A nanobody against a plant FACT subunit

The starting design is a 112-residue nanobody that sits across a strand-rich face of its target, a flowering-plant protein containing the N-terminal PH domain of FACT complex subunit SSRP1/POB3. All structures and effects on binding here come from computational prediction, not measurement. Residues are numbered sequentially along each chain, without an antibody numbering scheme.

Target: MLCLVAMEIRGRKNPGQLKIFSGGILWKKQGGGKAVEVDKADIVGVTWMKVPKTNQLGVQIKDGLYYKFIGFRDQDVTSLTNYFQNTCGLTPAEKQLSVSGRNWGEVDLSGQ

Starting binder: EVQLVESGGGLVQAGGSLRLSCVASGITVRTSVLAWYRQPPGNERDWVATINGENLAYADSVKGRFTVSRDNAKNTLYLQMNSLEPEDTATYYCWDFALDIWGQGTLVTVSS

Backbone model:
Amino acid sequence: MLCLVAMEIRGRKNPGQLKIFSGGILWKKQGGGKAVEVDKADIVGVTWMKVPKTNQLGVQIKDGLYYKFIGFRDQDVTSLTNYFQNTCGLTPAEKQLSVSGRNWGEVDLSGQ
Amino acid sequence: EVQLVESGGGLVQAGGSLRLSCVASGITVRTSVLAWYRQPPGNERDWVATINGENLAYADSVKGRFTVSRDNAKNTLYLQMNSLEPEDTATYYCWDFALDIWGQGTLVTVSS
């Protein structure tokens, strides 16, 4: 399964591709130069954030790392939720904010 | 308004136990991805544990000694800390992953 989604890094949206595997998830930056691979065993928390026009995925990793992905369609939410449940044993938490001003780009990616 | 309020910290002898509480308002503890972090004096915040649904994950340094639980009726997250060691001395924080909201912290001091 392939999703065209941005990863947020230090407040900046980086377009790319997310793929899921039986062993975890892989994100590659559009145009090359950066890839993030996450072993499913290292994932400790998963959250969907519904905002105006899109869905955002938060993936918390053990040892304080986390990644935030932006630009999922509603049908992607269903498919990825099934993946996390069936492959990772995690039911994503779901949040819906009435305020679109909660910008994931303003979140500190250093784990604070 | 979302708030997380930690309590239960104090001075305890090595080998002792404490239970910390994180009372939440504005969110539902049962359906949130919540974590405990700690900040030792003069150091950065370190991940301690995460609860996501029925899944619990712990840092290696606390496995077997610390237990996360929640009381849904009181909308409260707990951290039971047993067999405390001087290196567990820190300010302990509750964190909501999706919203990136922290409590004010509660200080735990473990003396030998």
């Amino acid at each position: 399964m392939l999703c065209l989604v941005a990863m947020e890094i230090r407040g900046r949206k980086n377009p790319g591709q997310l793929k899921i595997f039986s062993g975890g998830i892989l994100w590659k930056k559009q145009g090359g130069g950066k890839a993030v691979e996450v072993d499913k065993a290292d994932i400790v928390g998963v959250t969907w954030m519904k905002v105006p026009k899109t869905n955002q995925l938060g993936v918390q990793i053990k040892d304080g790392l986390y990644y935030k992905f932006i630009g999922f369609r509603d049908q992607d939410v269903t498919s990825l939720t099934n993946y996390f449940q069936n492959t990772c044993g995690l039911t994503p938490a779901e949040k819906q904010l009435s305020v679109s001003g909660r910008n994931w780009g303003e979140v500190d990616l250093s784990g604070q | 308004e979302v708030q997380l309020v930690e309590s239960g910290g104090g001075l305890v002898q090595a080998g002792g136990s404490l239970r910390l509480s994180c009372v939440a308002s504005g969110i539902t503890v049962r359906t949130s991805v919540l974590a405990w972090y700690r900040q030792p004096p003069g150091n950065e915040r370190d991940w301690v544990a995460t609860i996501n649904g029925e899944n619990l994950a712990y840092a290696d340094s606390v496995k077997g000694r610390f237990t996360v639980s929640r009381d849904n009726a009181k909308n409260t997250l707990y951290l039971q800390m047993n067999s405390l060691e001087p290196e567990d001395t820190a300010t302990y924080y509750c964190w909501d992953f999706a919203l990136d909201i922290w409590g004010q912290g509660t200080l735990v001091t473990v003396s030998s």

In CDR3, the binder's Phe97 lies over target Thr47, Gly58, Val59, Gln60 and Tyr66, with Trp95 also against Tyr66. Binder Ser32, Asp96 and Ala98 gather around target Lys95. In CDR2, Thr50 hydrogen-bonds to target Gln60, and Asn52 to the backbone of target Val46 and Thr91. Framework Trp47 covers target Val44 and the stretch from Lys62 to Gly64. Each mutant is made from the working design, the best so far, and compared with it.

The first mutant changes Ile27 to Thr in CDR1, and its predicted affinity about matches the starting design's. Isoleucine only grazes target Lys95, whereas threonine hydrogen-bonds to it. Binder Val33 and Tyr37 also gain contacts. An exposed hydrogen bond may do little more than replace one to water, and the edit is not kept.

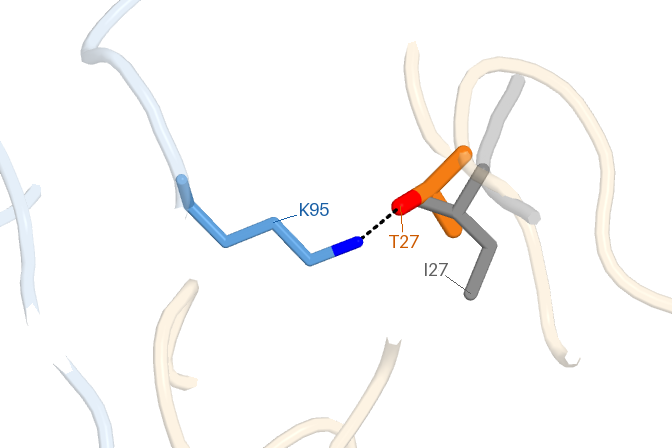
Binder Ile27 to Thr beside target Lys95, with the old side chain gray, the new one orange and target residues blue. Each close-up shows one of several predicted models, with close polar atoms joined by dashes; the discussion ignores those that don't recur across predictions.

With Phe97 to Lys, the binder is predicted to hold the target far less firmly. The ring covered the patch around target Gly58 and Tyr66, and the mutant cannot be placed reliably. Burying a charge there is probably costly, so Phe97 stays.

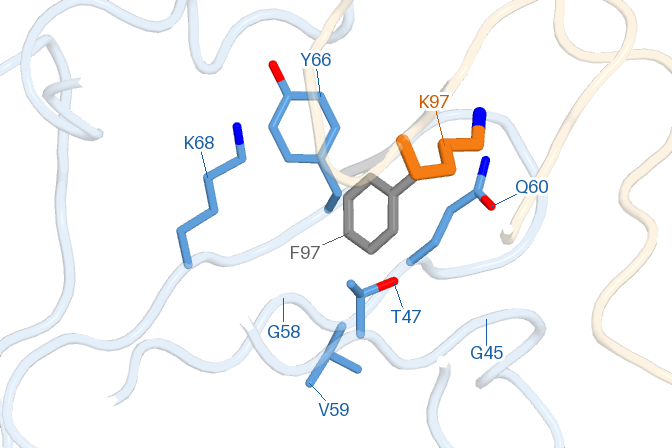
Phe97 to Lys, laid onto the earlier pose, with target Thr47, Gly58, Gln60 and Tyr66.

Changing Asn55 to Arg in CDR2 makes the binder bind about the same in the prediction. Arginine keeps asparagine's contact with target Leu90 and adds hydrogen bonds to the backbone of target Ile43 and Cys88. Restraining a long, flexible side chain may offset their value, and the edit is dropped.

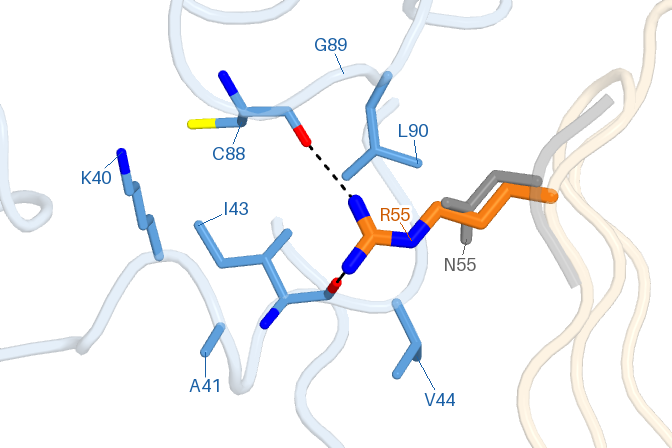
Asn55 to Arg near target Ile43, Cys88 and Leu90.

As a result of Ile27 to Val and Ser32 to Gln, computed affinity falls sharply. Ser32 hydrogen-bonded to target Lys95, which Ile27 only brushed, and the mutant has no dependable binding position. Glutamine may be too long to replace serine, but the two edits cannot be separated. Neither is kept.

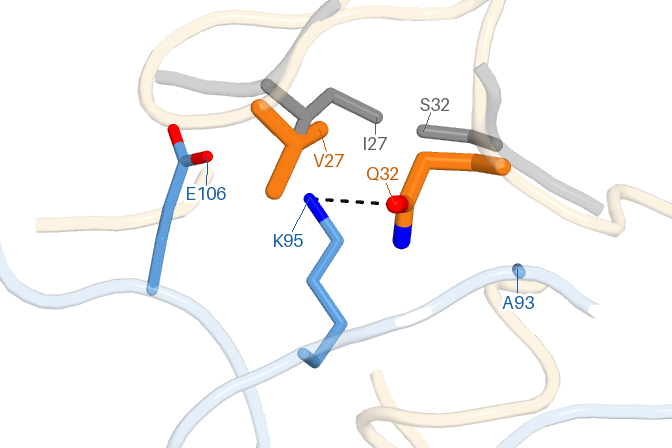
Ile27 to Val and Ser32 to Gln, with target Ala93, Lys95 and Glu106.

Predicted binding under Ala35 to Trp and Leu99 to Phe is severely impaired. Ala35 made slight contact with target Gln60, and Leu99 with target Met49 and Arg102. The mutant's placement is uncertain. Tryptophan may not fit in an alanine's space, though either edit could be responsible, and both are discarded.

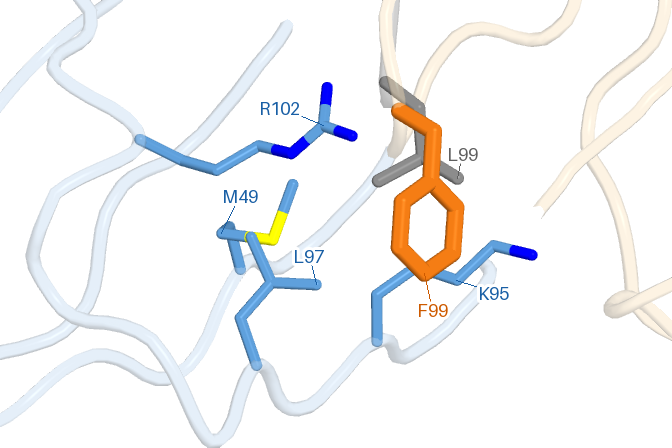
Leu99 to Phe, laid onto the earlier pose, near target Met49, Lys95, Leu97 and Arg102.

The mutant with Phe97 to Met and Asp100 to Asn has increased predicted affinity. Methionine keeps all the ring's partners and adds target Gly45 and Val46, perhaps because a flexible chain follows the surface more closely. Position 100 loses a negative charge but has no persistent target contact before or after. Binder Tyr37 gains hydrogen bonds to target Gln60 and the Gly64 backbone. The credit cannot be divided, and both edits enter the working design.

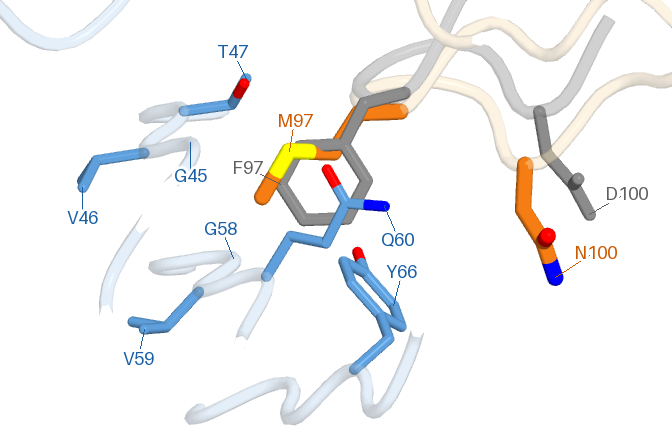
Phe97 to Met and Asp100 to Asn, with target Gly45, Val46, Thr47, Gln60 and Tyr66.

With Thr31 to Phe and Ala98 to Asp, the modelled grip on the target is much weaker. In the working design, Thr31 hydrogen-bonds to target Glu106, and Ala98 nestles against target Thr47 and Lys95. No trustworthy arrangement emerges for the mutant. Losing the hydroxyl or crowding a carboxylate into alanine's place could each explain this, and neither edit is kept.

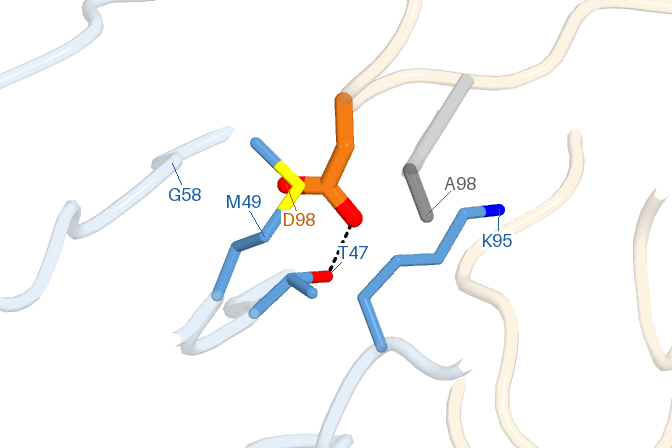
Ala98 to Asp among target Thr47, Met49, Gly58 and Lys95.

Changing Asn52 to Gln and Leu99 to Asp is predicted to make the binder bind far worse. Gln52 preserves the backbone hydrogen bonds to target Val46 and Thr91 and the contact with Gly45, but loses Leu90. Asp99 trades leucine's contact with target Met49 for a salt bridge to Lys95, and binder Ser32 loses its bond to that lysine. Both sites give up nonpolar contact, a plausible cost, and the pair is dropped.

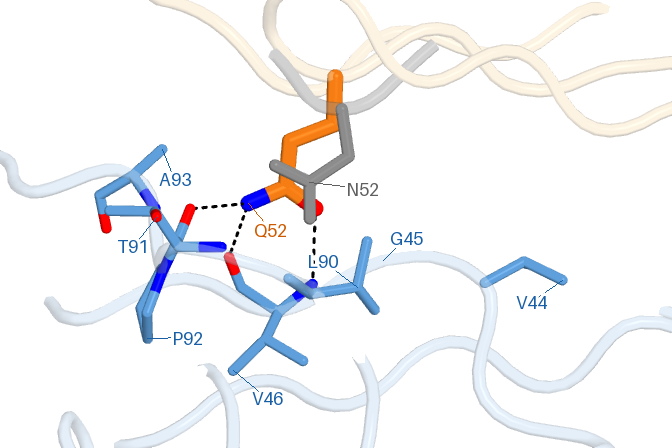
Asn52 to Gln beside target Gly45, Val46, Leu90 and Thr91.

As a result of Thr31 to Tyr and Asn55 to Asp, predicted affinity decreases greatly. Thr31 bonded to target Glu106 and Asn55 touched target Leu90, but the mutant's position is unresolved. Both mutants with a ring at 31 fare badly, which hints at a crowded site, though each carries a second edit. The working design stays.

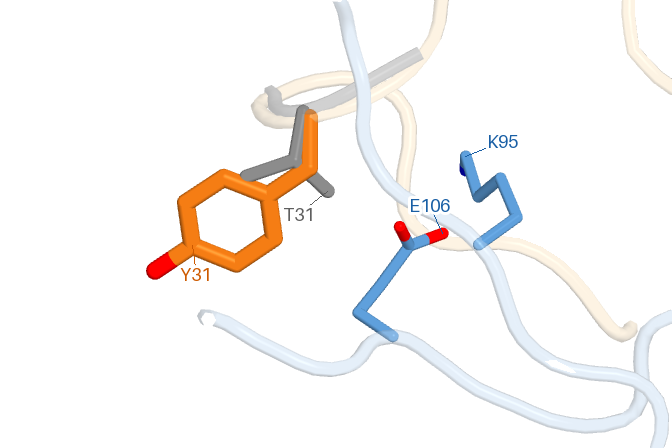
Thr31 to Tyr, laid onto the earlier pose, near target Lys95 and Glu106.

Computed binding under Leu99 to Asp alone is impaired. Aspartate again leaves target Met49 to form a salt bridge with Lys95. Binder Ser32 loses its bond to Lys95, and Tyr37 its packing against target Gly64. The salt bridge apparently does not repay these losses, and Leu99 stays. The drop is smaller than with Gln52 included, suggesting that glutamine carries its own cost.

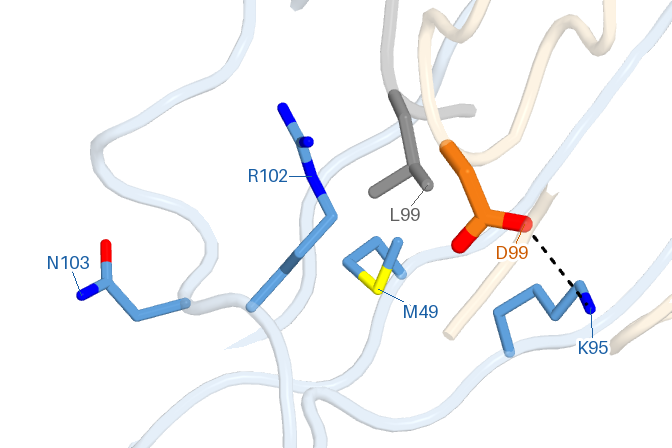
Leu99 to Asp with target Met49, Lys95, Arg102 and Asn103.

The mutant combining Asn55 to Arg with Leu99 to Asp has decreased predicted affinity. Arg55 retains target Leu90 and hydrogen-bonds to the backbone of Cys88 and Gly89. Asp99 makes the same trade of Met49 for Lys95, while binder Ser32 loses its lysine bond and Tyr37 its hold on target Gly64. Arginine's extra bonds do not appear to make up for aspartate, and neither is kept.

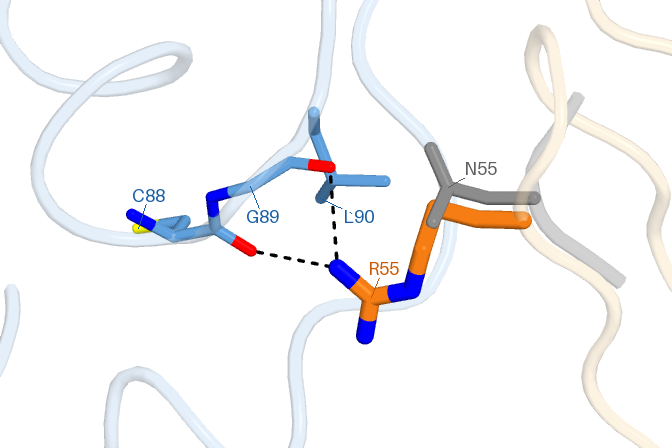
Asn55 to Arg beside target Cys88, Gly89 and Leu90.

With Leu99 to Tyr, the binder is expected to hold the target more firmly. Leucine touched only target Met49. Tyrosine keeps that contact, spreads across Lys95, Leu97 and Asn103, and hydrogen-bonds to the Gln96 backbone. Binder Gly26 also gains a backbone bond to target Glu106. A broad ring with a polar tip seems to suit this mixed surface, which casts more suspicion on Trp35 in the earlier Phe99 mutant. Tyr99 joins the working design.

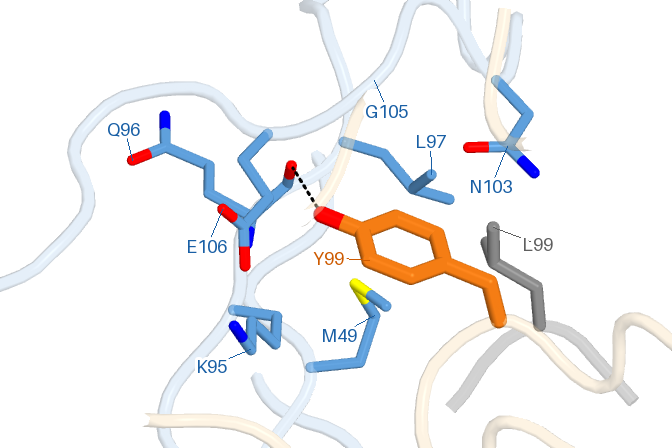
Leu99 to Tyr among target Met49, Lys95, Gln96, Leu97 and Asn103.

Changing Thr50 to Val makes the binder bind worse in the model. Valine has nearly threonine's shape and still touches target Val44, but lacks the hydroxyl that bonds to target Gln60. The Gly26 backbone bond also disappears. Leaving Gln60 without this partner is the likely cost, and Thr50 stays.

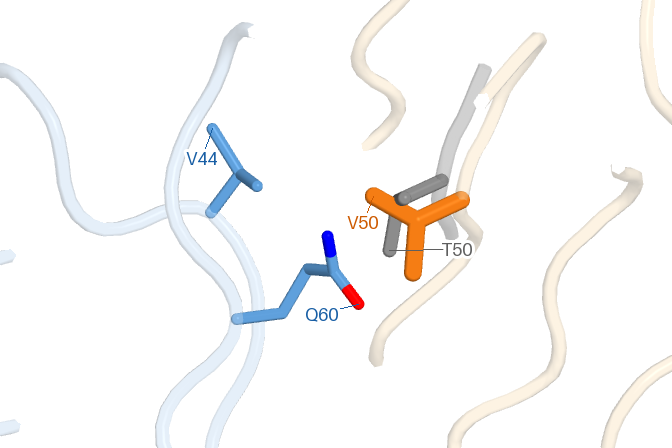
Thr50 to Val next to target Val44 and Gln60.

As a result of Asn52 to His and Met97 to Leu, predicted affinity increases. Histidine preserves asparagine's backbone bonds and its contacts with target Gly45 and Leu90, and adds packing against Val46. Leucine covers methionine's patch except for target Val59. The Gly26 bond is lost, as are the contacts of binder Val33 with target Thr47 and Tyr99 with target Asn103, so the contacts alone do not explain the gain. Both edits are carried forward, with neither singled out.

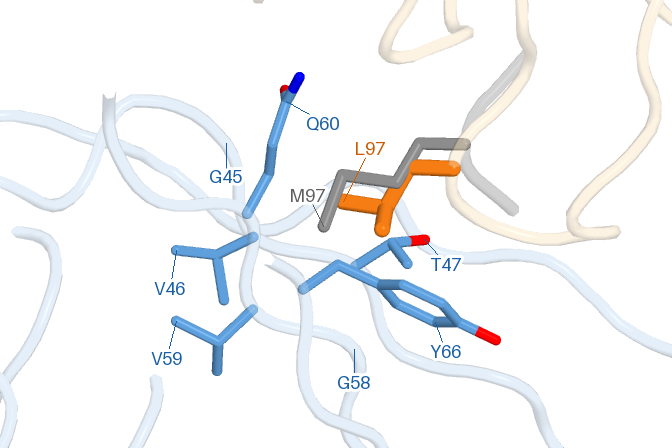
Met97 to Leu over target Gly45, Val46, Thr47, Gly58, Gln60 and Tyr66.

Modelled binding under Leu97 to Ile is impaired. Isoleucine keeps target Thr47, Gln60 and Tyr66, and gains a hydrogen bond from its backbone to Tyr66, but no longer reaches Gly45, Val46 or Gly58. Binder Val33 regains Thr47, while Trp95 loses Gln60. Branching next to the backbone probably fits this patch less well, so Leu97 stays.

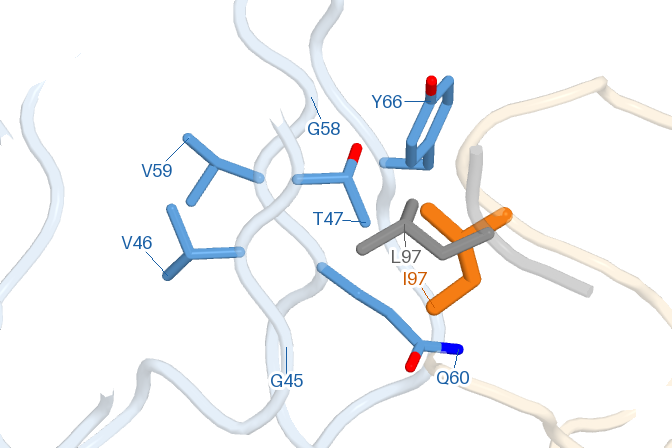
Leu97 to Ile with target Gly45, Val46, Thr47, Gly58, Gln60 and Tyr66.

The mutant with Ser32 to Trp and Trp95 to Tyr has greatly decreased predicted affinity. Ser32 bonded to target Lys95, and Trp95 rested against target Gln60 and Tyr66. Neither replacement keeps a lasting contact. The binder shifts, with Thr31 moving against target Glu94, Tyr37 losing its bond to Gln60 and Trp47 leaving Val44. Either edit could drive the shift, and both are discarded.

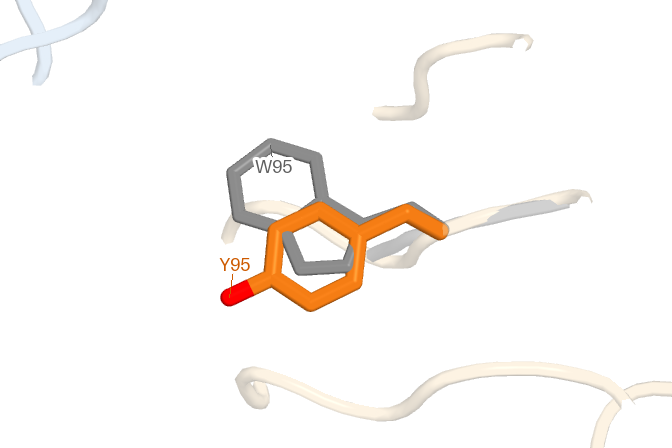
Trp95 to Tyr, with the old binder laid onto the new pose and no target residue close enough to draw.

The best design overall carries Asn52 to His, Phe97 to Leu, Leu99 to Tyr and Asp100 to Asn. It is predicted to bind far better than the start, with a confidently modelled interface. In this complex, Asn100 hydrogen-bonds to target Tyr66, Tyr99 also touches target Trp104, and Thr31 joins Ser32 in bonding to target Lys95.

Final binder: EVQLVESGGGLVQAGGSLRLSCVASGITVRTSVLAWYRQPPGNERDWVATIHGENLAYADSVKGRFTVSRDNAKNTLYLQMNSLEPEDTATYYCWDLAYNIWGQGTLVTVSS

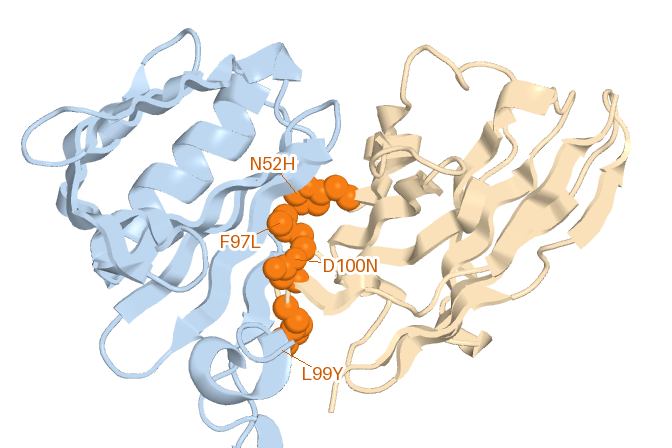
The final complex, with the target pale blue, the binder pale orange and the changed side chains as orange spheres.

The predictions favor a nonpolar side chain at binder position 97 that reaches target Gly45, Val46 and Gly58, as leucine and methionine do. They favor tyrosine at 99 against target Met49, and threonine's hydroxyl at 50 for target Gln60. The best design also has histidine at 52 to bond to the target backbone, neutral asparagine at 100, and Tyr37, Trp47 and Trp95 around the central patch. It keeps small residues at 31, 32, 35 and 98, where larger ones fare poorly, although only in paired edits. The predictions argue against lysine or isoleucine at 97, aspartate at 99 and valine at 50, and they give little reward for added polar contacts at 27 or 55.